Substitutions in a Nanobody Against an Erythrobacter BLUF Protein

The target is a BLUF domain-containing protein from Erythrobacter: MAFTNPVMLQVIYSSKAASQIGPGDVFRIIQQSARNNGKAGLTGFLIYQNGRFFQVLEGEKPPIDDVMRRVERDPRHSAITIISRREIDERAFPAWRMKRLCTQEVPGPLREIAPELEMAPPPIRSAATRFLAALQD

The starting nanobody, numbered sequentially along its chain: QVQLQESGGGLVQPGGSLRLSCIASGRDFIIFIAGWFRQVPGKERTFVSGIWWAQGKTYYVNSVKGRFTISRDRAKNTVYLQMNSLKPEDTAVYYCAAILSDDWTIYWGQGTQVTVSS

Co-folded model of the target and the binder:
Amino acid sequence: MAFTNPVMLQVIYSSKAASQIGPGDVFRIIQQSARNNGKAGLTGFLIYQNGRFFQVLEGEKPPIDDVMRRVERDPRHSAITIISRREIDERAFPAWRMKRLCTQEVPGPLREIAPELEMAPPPIRSAATRFLAALQD
Amino acid sequence: QVQLQESGGGLVQPGGSLRLSCIASGRDFIIFIAGWFRQVPGKERTFVSGIWWAQGKTYYVNSVKGRFTISRDRAKNTVYLQMNSLKPEDTAVYYCAAILSDDWTIYWGQGTQVTVSS
């Protein structure tokens, strides 16, 4: 019997919330993220700050592709930017079933806003740091 | 642990008014978003109204605009829903919901029944 080695992917993307996103949309995004990612065996995290999303997804290719298609079709997301999509040997966040890293609406350094990411691999930590700093633009 | 407790539900005639209250208590926390959902038997909870906690900006679904008003008292960690011109289709269990700035878990109250009699 042949064995398979499923491709493990890591996707990092950012997006802007639609200009009229309200609290109901934020509630729904959180509910859908927990539901979809838990069923698909995905790990990673989601940051929402001041009208912008930043997400890291880790898992097998088919579930990740499904999530990315839903994000691309969702009218609440605009200006989607794929920061990284790559194969990985192992998950960076195997215990995080899509942890939601809530930030205050005021920009700040990574260690104050998302201290859990201080031990993240450098590419992820760097991307998150740039995301959190860009709110001043 | 944070707990949400609703109050103010009851039986009211069509055209009547009710004011719901929801107090958040527990560990130290900062509310990011608060809101109200409602649920009729056999259906999922649906969003009714929400408020951005710091700025106080409000949002309503179309079916309640002009009739319902959400507000909050930051000092008391309390969110309110003033419901005017109530209709039979407003009959539901109303749930308070909050998202905190530090853990983005949706916290739910246990619900309060609103019944608009025909």

All structures and binding outcomes here are computed predictions, and none has been measured in an experiment.

1. What happens if we change nanobody tyrosine 59 to isoleucine and leucine 100 to phenylalanine? The tyrosine rests on target Pro23, and the leucine grazes target Cys102. Predicted binding is reduced, so the starting design remains our template, the best design so far. The mutant has no reliable placement, leaving the cause open.

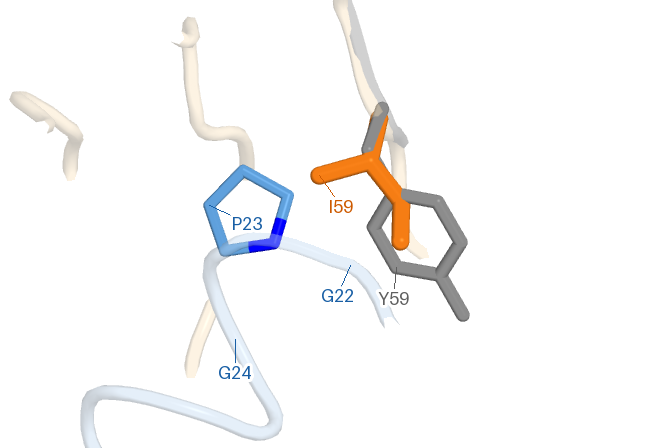
Tyrosine 59 to isoleucine, overlaid on the template pose near target Pro23, with the old side chain gray, the new one orange and target residues blue. Throughout, dashed lines are the polar contacts of just the one model drawn; the description keeps to bonds found in a majority of the models.

2. How about isoleucine 33 to aspartate with glycine 50 to aspartate? The isoleucine lies against target Pro23, Val26 and Phe27, while the glycine just reaches that proline. Predicted binding is much weaker. No dependable complex emerges, probably because burying carboxylates against nonpolar side chains strips away their water without compensation.

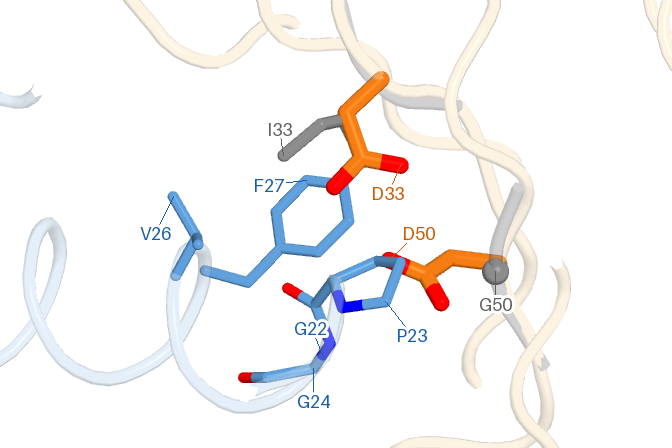
Aspartates 33 and 50, overlaid on the template pose beside target Pro23, Val26 and Phe27.

3. What follows from glycine 35 to tyrosine and isoleucine 99 to phenylalanine? The glycine skims target Phe27, and the isoleucine presses on target Phe27 and Ile30. This mutant underperforms in silico. Its contacts are uncertain, but two added rings may crowd the space that target Phe27 occupies.

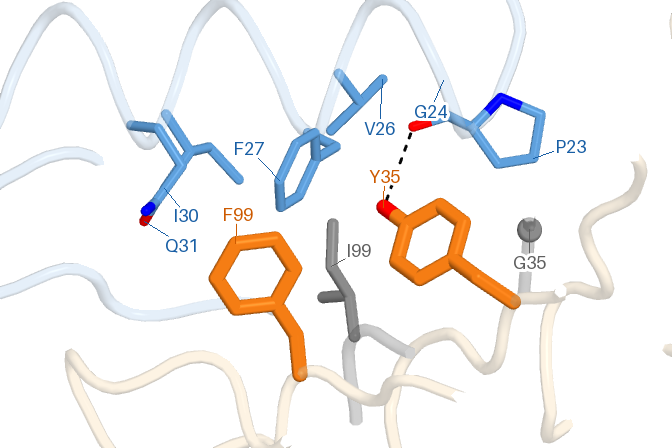
Glycine 35 to tyrosine and isoleucine 99 to phenylalanine, with target Phe27 and Ile30.

4. What of alanine 34 to proline and tryptophan 52 to glutamate? The alanine brushes target Phe27, while the tryptophan covers target Gly22, Pro23, Val26 and Tyr48. The pair comes out behind in the prediction, without a settled pose. Glutamate probably cannot replace a broad ring, and proline may distort the backbone.

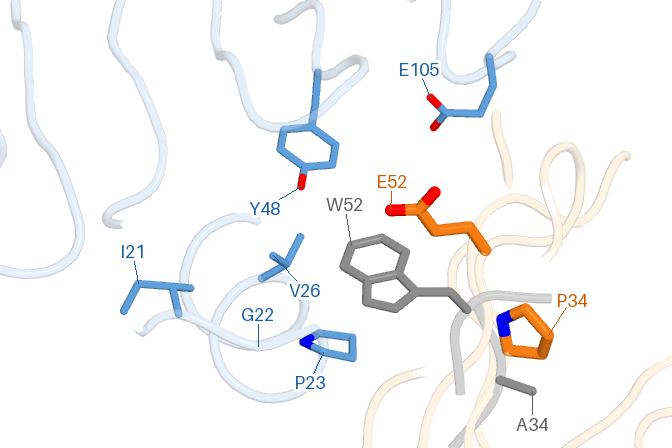
Alanine 34 to proline and tryptophan 52 to glutamate, with target Pro23, Val26 and Tyr48.

5. Where do phenylalanine 32 to histidine and isoleucine 106 to tryptophan take us? The phenylalanine meets target Tyr48, Cys102 and Glu105, and the isoleucine meets Phe27, Ile30 and Gln31 on a target helix. Predicted binding is sharply reduced. The geometry is unresolved, though histidine may be too polar and tryptophan too bulky.

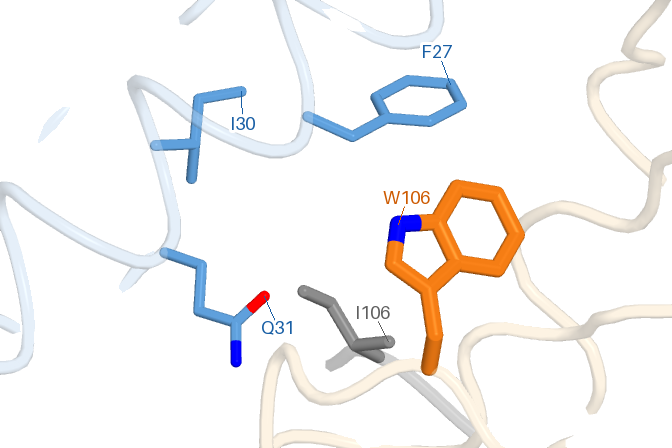
Isoleucine 106 to tryptophan, with target Phe27, Ile30 and Gln31.

6. What would you expect from tryptophan 104 to tyrosine and isoleucine 106 to leucine? The tryptophan spans target Val26, Ile30, Tyr48, Arg100 and Cys102, and the isoleucine sits on the helix. Predicted binding is weaker, and no clear arrangement appears. Both substitutions keep their chemical class, so shape may matter at one or both sites.

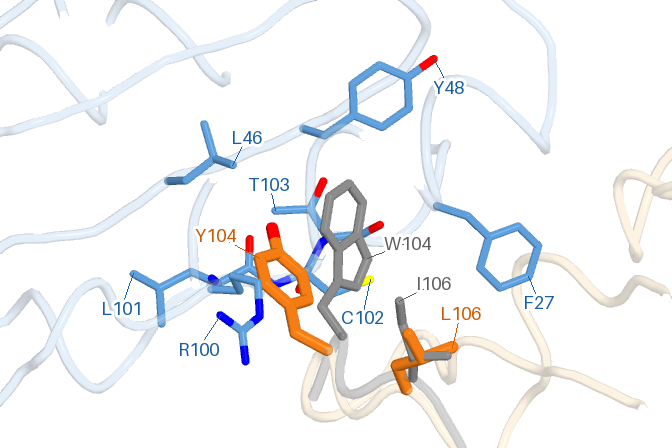
Tyrosine 104 and leucine 106, overlaid on the template pose near target Phe27, Tyr48 and Arg100.

7. And isoleucine 33 to leucine with isoleucine 106 to arginine? Both isoleucines touch target Phe27 and its helical neighbours. The mutant comes out behind in the prediction and cannot be placed with confidence. A long, charged arginine plausibly suits this largely nonpolar patch poorly, although leucine's different branching could contribute.

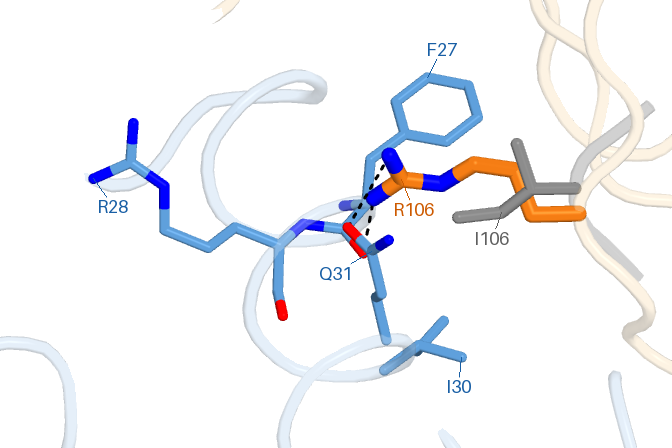
Isoleucine 106 to arginine, with target Phe27, Arg28, Ile30 and Gln31.

8. How do serine 101 to threonine and tryptophan 104 to isoleucine fare? The serine grazes target Cys102 and Thr103, while the tryptophan reaches from the helix to target Tyr48, Arg100 and Cys102. Predicted binding is improved, and both substitutions enter the template. Binder Ile104 now lies along target Met98, Lys99 and Arg100, and binder Thr101 lightly touches target Arg100, Leu101 and Cys102. The smaller isoleucine may fit this loop better, but neither substitution can be credited alone.

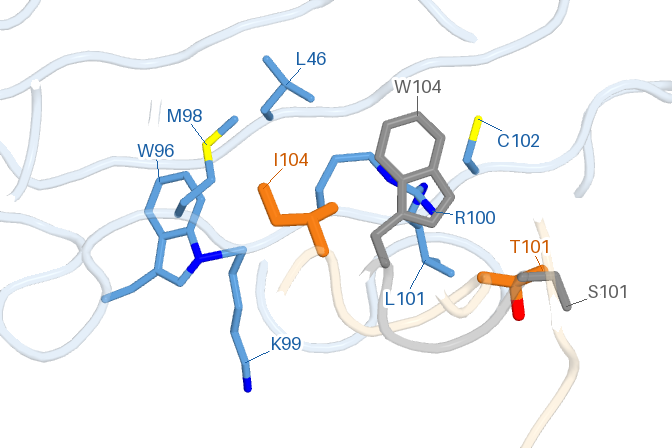
Serine 101 to threonine and tryptophan 104 to isoleucine, with target Met98 through Cys102.

9. On this template, what do phenylalanine 32 to tyrosine and isoleucine 106 to asparagine do? The phenylalanine contacts target Tyr48 and Cys102, and the isoleucine still meets target Phe27, Ile30 and Gln31. The mutant underperforms badly in silico, with no trustworthy pose. Each substitution adds a polar group that may be buried without a partner.

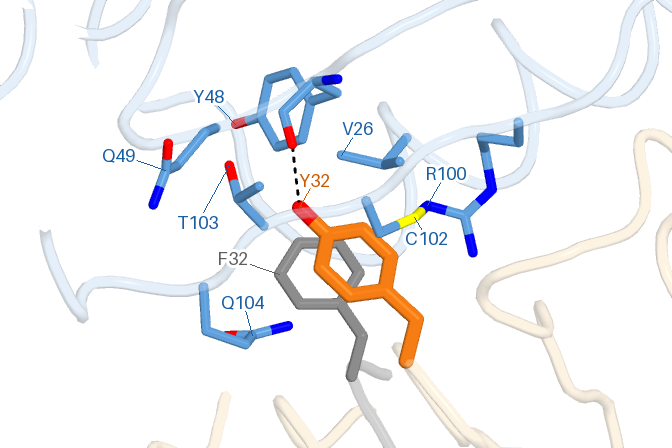
Phenylalanine 32 to tyrosine, with target Tyr48 and Cys102.

10. What if we change tyrosine 59 to aspartate and leucine 100 to serine? The tyrosine rests on target Pro23, and the leucine's backbone hydrogen-bonds to target Arg100. Predicted binding is essentially unchanged, so the template stays. In a shifted pose, binder Asp59 touches target Gly22 and Pro23 and hydrogen-bonds to the backbone of target Gly24. Binder Ser100 has no steady contact, and binder Ile104 leaves target Lys99 and Arg100, so gains and losses may cancel.

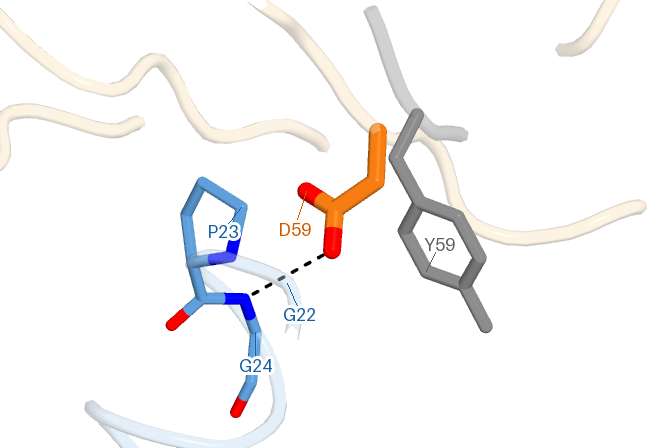
Tyrosine 59 to aspartate, with target Gly22, Pro23 and Gly24.

11. What comes of tryptophan 52 to valine and isoleucine 104 to tyrosine? The tryptophan covers target Gly22, Pro23, Val26 and Tyr48, and the isoleucine follows target Met98 through Arg100. Predicted binding is far weaker, and the placement is unreliable. Valine may leave a hollow, while tyrosine, here in its second unfavorable pair, may fit position 104 poorly.

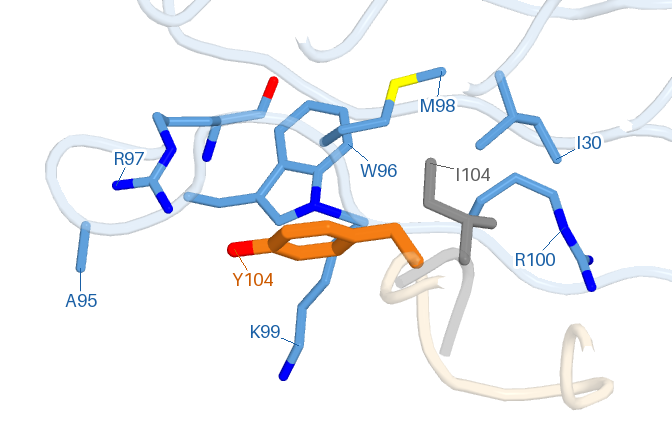
Isoleucine 104 to tyrosine, overlaid on the template pose near target Met98, Lys99 and Arg100.

12. How does the target receive glycine 50 to lysine and threonine 101 to serine? The old residues only brush it, the glycine at target Pro23 and the threonine at target Arg100 through Cys102. The mutant comes out far behind in the prediction, with no firm pose. Since the starting design accommodates serine, suspicion falls mainly on lysine's charge beside a nonpolar patch.

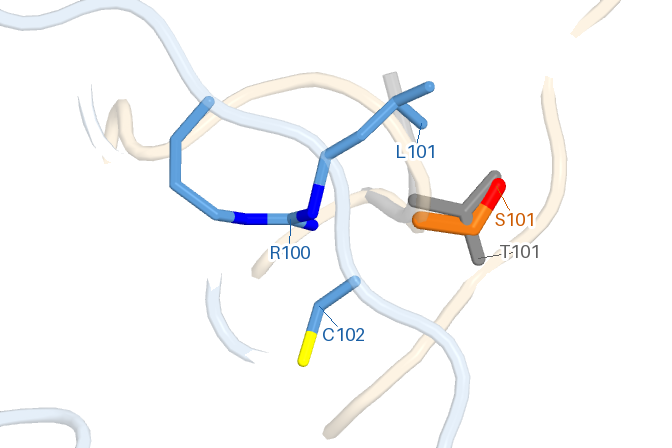
Threonine 101 to serine, overlaid on the template pose beside target Arg100, Leu101 and Cys102.

13. What about phenylalanine 32 to tyrosine, now with tyrosine 59 to leucine? The first ring meets target Tyr48 and Cys102, the second target Pro23. Predicted binding is reduced, and new contacts cannot be assigned. The added hydroxyl at position 32 is again a suspect, though it is not tested alone.

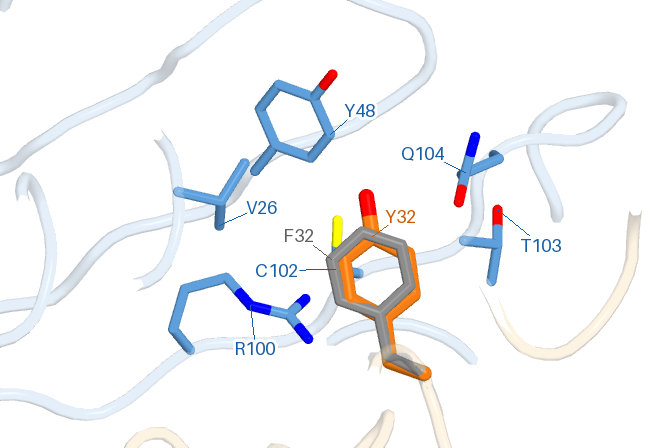
Phenylalanine 32 to tyrosine, overlaid on the template pose near target Tyr48 and Cys102.

14. What do you make of glycine 50 to methionine and isoleucine 106 to threonine? The glycine scarcely reaches target Pro23, and the isoleucine lies on target Phe27, Ile30 and Gln31. Predicted binding is much stronger, and this mutant becomes the template. Binder Met50 presses on target Pro23 and Phe27, while binder Thr106 keeps target Phe27 and Gln31. The pose shifts, bringing binder Phe32 and Trp52 onto target Ile30 and binder Ala54 onto target Cys102. Binder Phe32 leaves target Tyr48, and binder Ile33 leaves target Pro23 and Val26. Flexible, uncharged methionine probably fills a space unsuited to aspartate or lysine, and threonine preserves isoleucine's branching at the beta carbon, but their contributions cannot be separated.

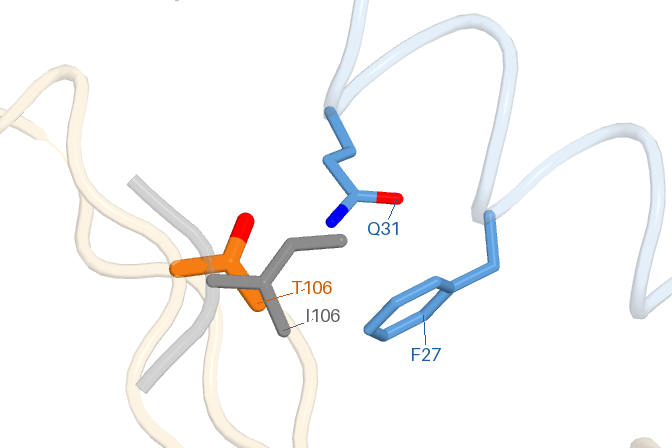
Isoleucine 106 to threonine near target Phe27 and Gln31, with the earlier binder overlaid on the mutant's pose.

15. From here, what do phenylalanine 32 to arginine and isoleucine 99 to methionine bring? The phenylalanine now sits among target Ile30, Arg100, Leu101 and Cys102, and the isoleucine on target Phe27, Ile30 and Gln31. Predicted binding is greatly reduced, with no dependable complex. The new arginine may repel target Arg100, and methionine may fit the helix less snugly.

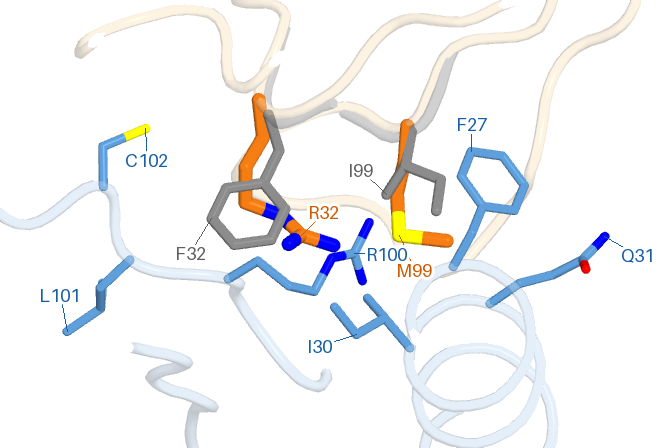
Arginine 32 and methionine 99, overlaid on the template pose near target Phe27, Ile30 and Arg100.

16. What results from isoleucine 99 to glycine and aspartate 102 to asparagine? The isoleucine lies on target Phe27, Ile30 and Gln31, and the aspartate skims target Arg100. The mutant underperforms heavily in silico. Binder Gly99 merely grazes target Gln31, while binder Asn102 touches target Lys99 and hydrogen-bonds to the backbone of target Ala95. Binder Gln55 reaches target Gln104, binder Ile104 loses target Gly38, and binder Thr106 trades packing for a hydrogen bond with target Gln31. The polar gains apparently cannot repay the lost nonpolar contact.

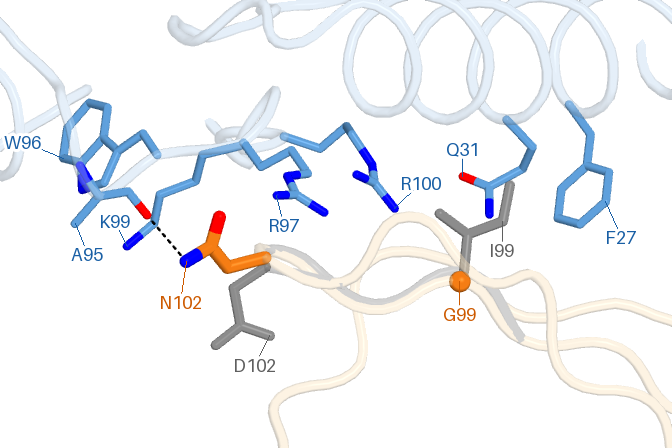
Isoleucine 99 to glycine and aspartate 102 to asparagine, with target Phe27, Gln31, Ala95 and Lys99.

17. How would you rate glutamine 55 to lysine with aspartate 103 to glutamate? The glutamine brushes target Thr103 and Glu105, and the aspartate's backbone hydrogen-bonds to target Arg100. Predicted binding is much weaker, and the pose is uncertain. Lysine might have paired with target Glu105, and glutamate keeps the old charge, so the contacts do not explain this result.

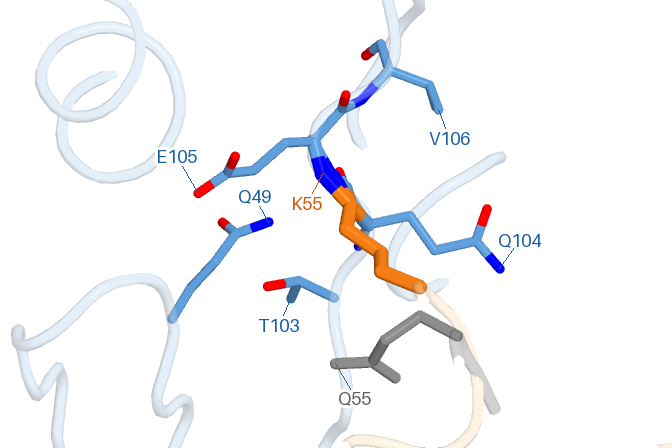
Glutamine 55 to lysine, with target Thr103, Gln104 and Glu105.

18. What happens with leucine 100 to glutamate and threonine 101 to aspartate? Both old residues hydrogen-bond through their backbones to target Arg100. The pair comes out far behind in the prediction, without a reliable placement. Acids might seem suited to an arginine, but next to binder Asp102 and Asp103 they may repel one another and disturb the loop.

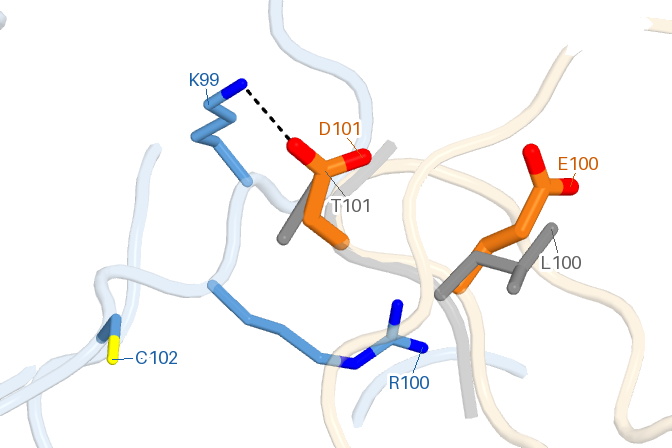
Leucine 100 to glutamate and threonine 101 to aspartate, with target Lys99, Arg100 and Cys102.

The best design is mutant 14, which carries Met50, Thr101, Ile104 and Thr106 and has far stronger predicted binding than the start: QVQLQESGGGLVQPGGSLRLSCIASGRDFIIFIAGWFRQVPGKERTFVSMIWWAQGKTYYVNSVKGRFTISRDRAKNTVYLQMNSLKPEDTAVYYCAAILTDDITTYWGQGTQVTVSS

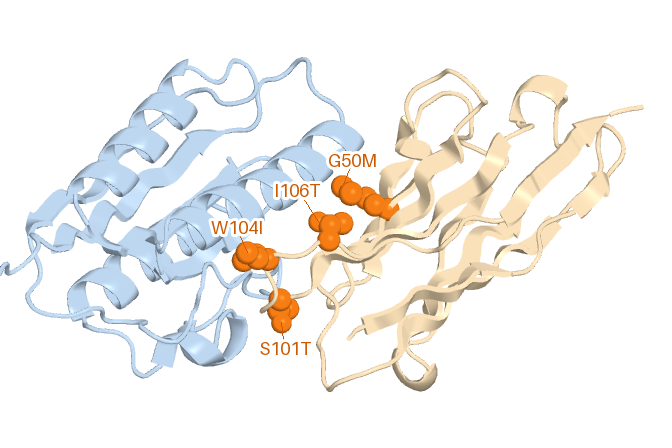
The whole final complex, with the target pale blue, the binder pale orange and side chains that differ from the start as orange spheres.

What, then, does this target want? The predictions favor a mostly nonpolar cover over target Pro23, Phe27 and Ile30. On the binder, that means aromatic Phe32 and Trp52, branched Ile33 and Ile99, flexible Met50 and a compact, beta-branched residue at 106, supported by framework Phe37 and Phe47. They also favor binder Ile104, which ends up against target Ala34, Gly38 and Arg97.

For polar contacts, the favored design offers target Arg100 the backbones of binder Leu100, Thr101 and Asp103, and pairs binder Lys57 with target Glu105 and Asn50. Because every substitution comes paired, warnings about single positions remain inferences. Still, the predictions argue against charge at binder positions 33 and 50, polar groups at 32, shrinking 52 or 99, tyrosine at 104, bulk at 106, and acids at both 100 and 101.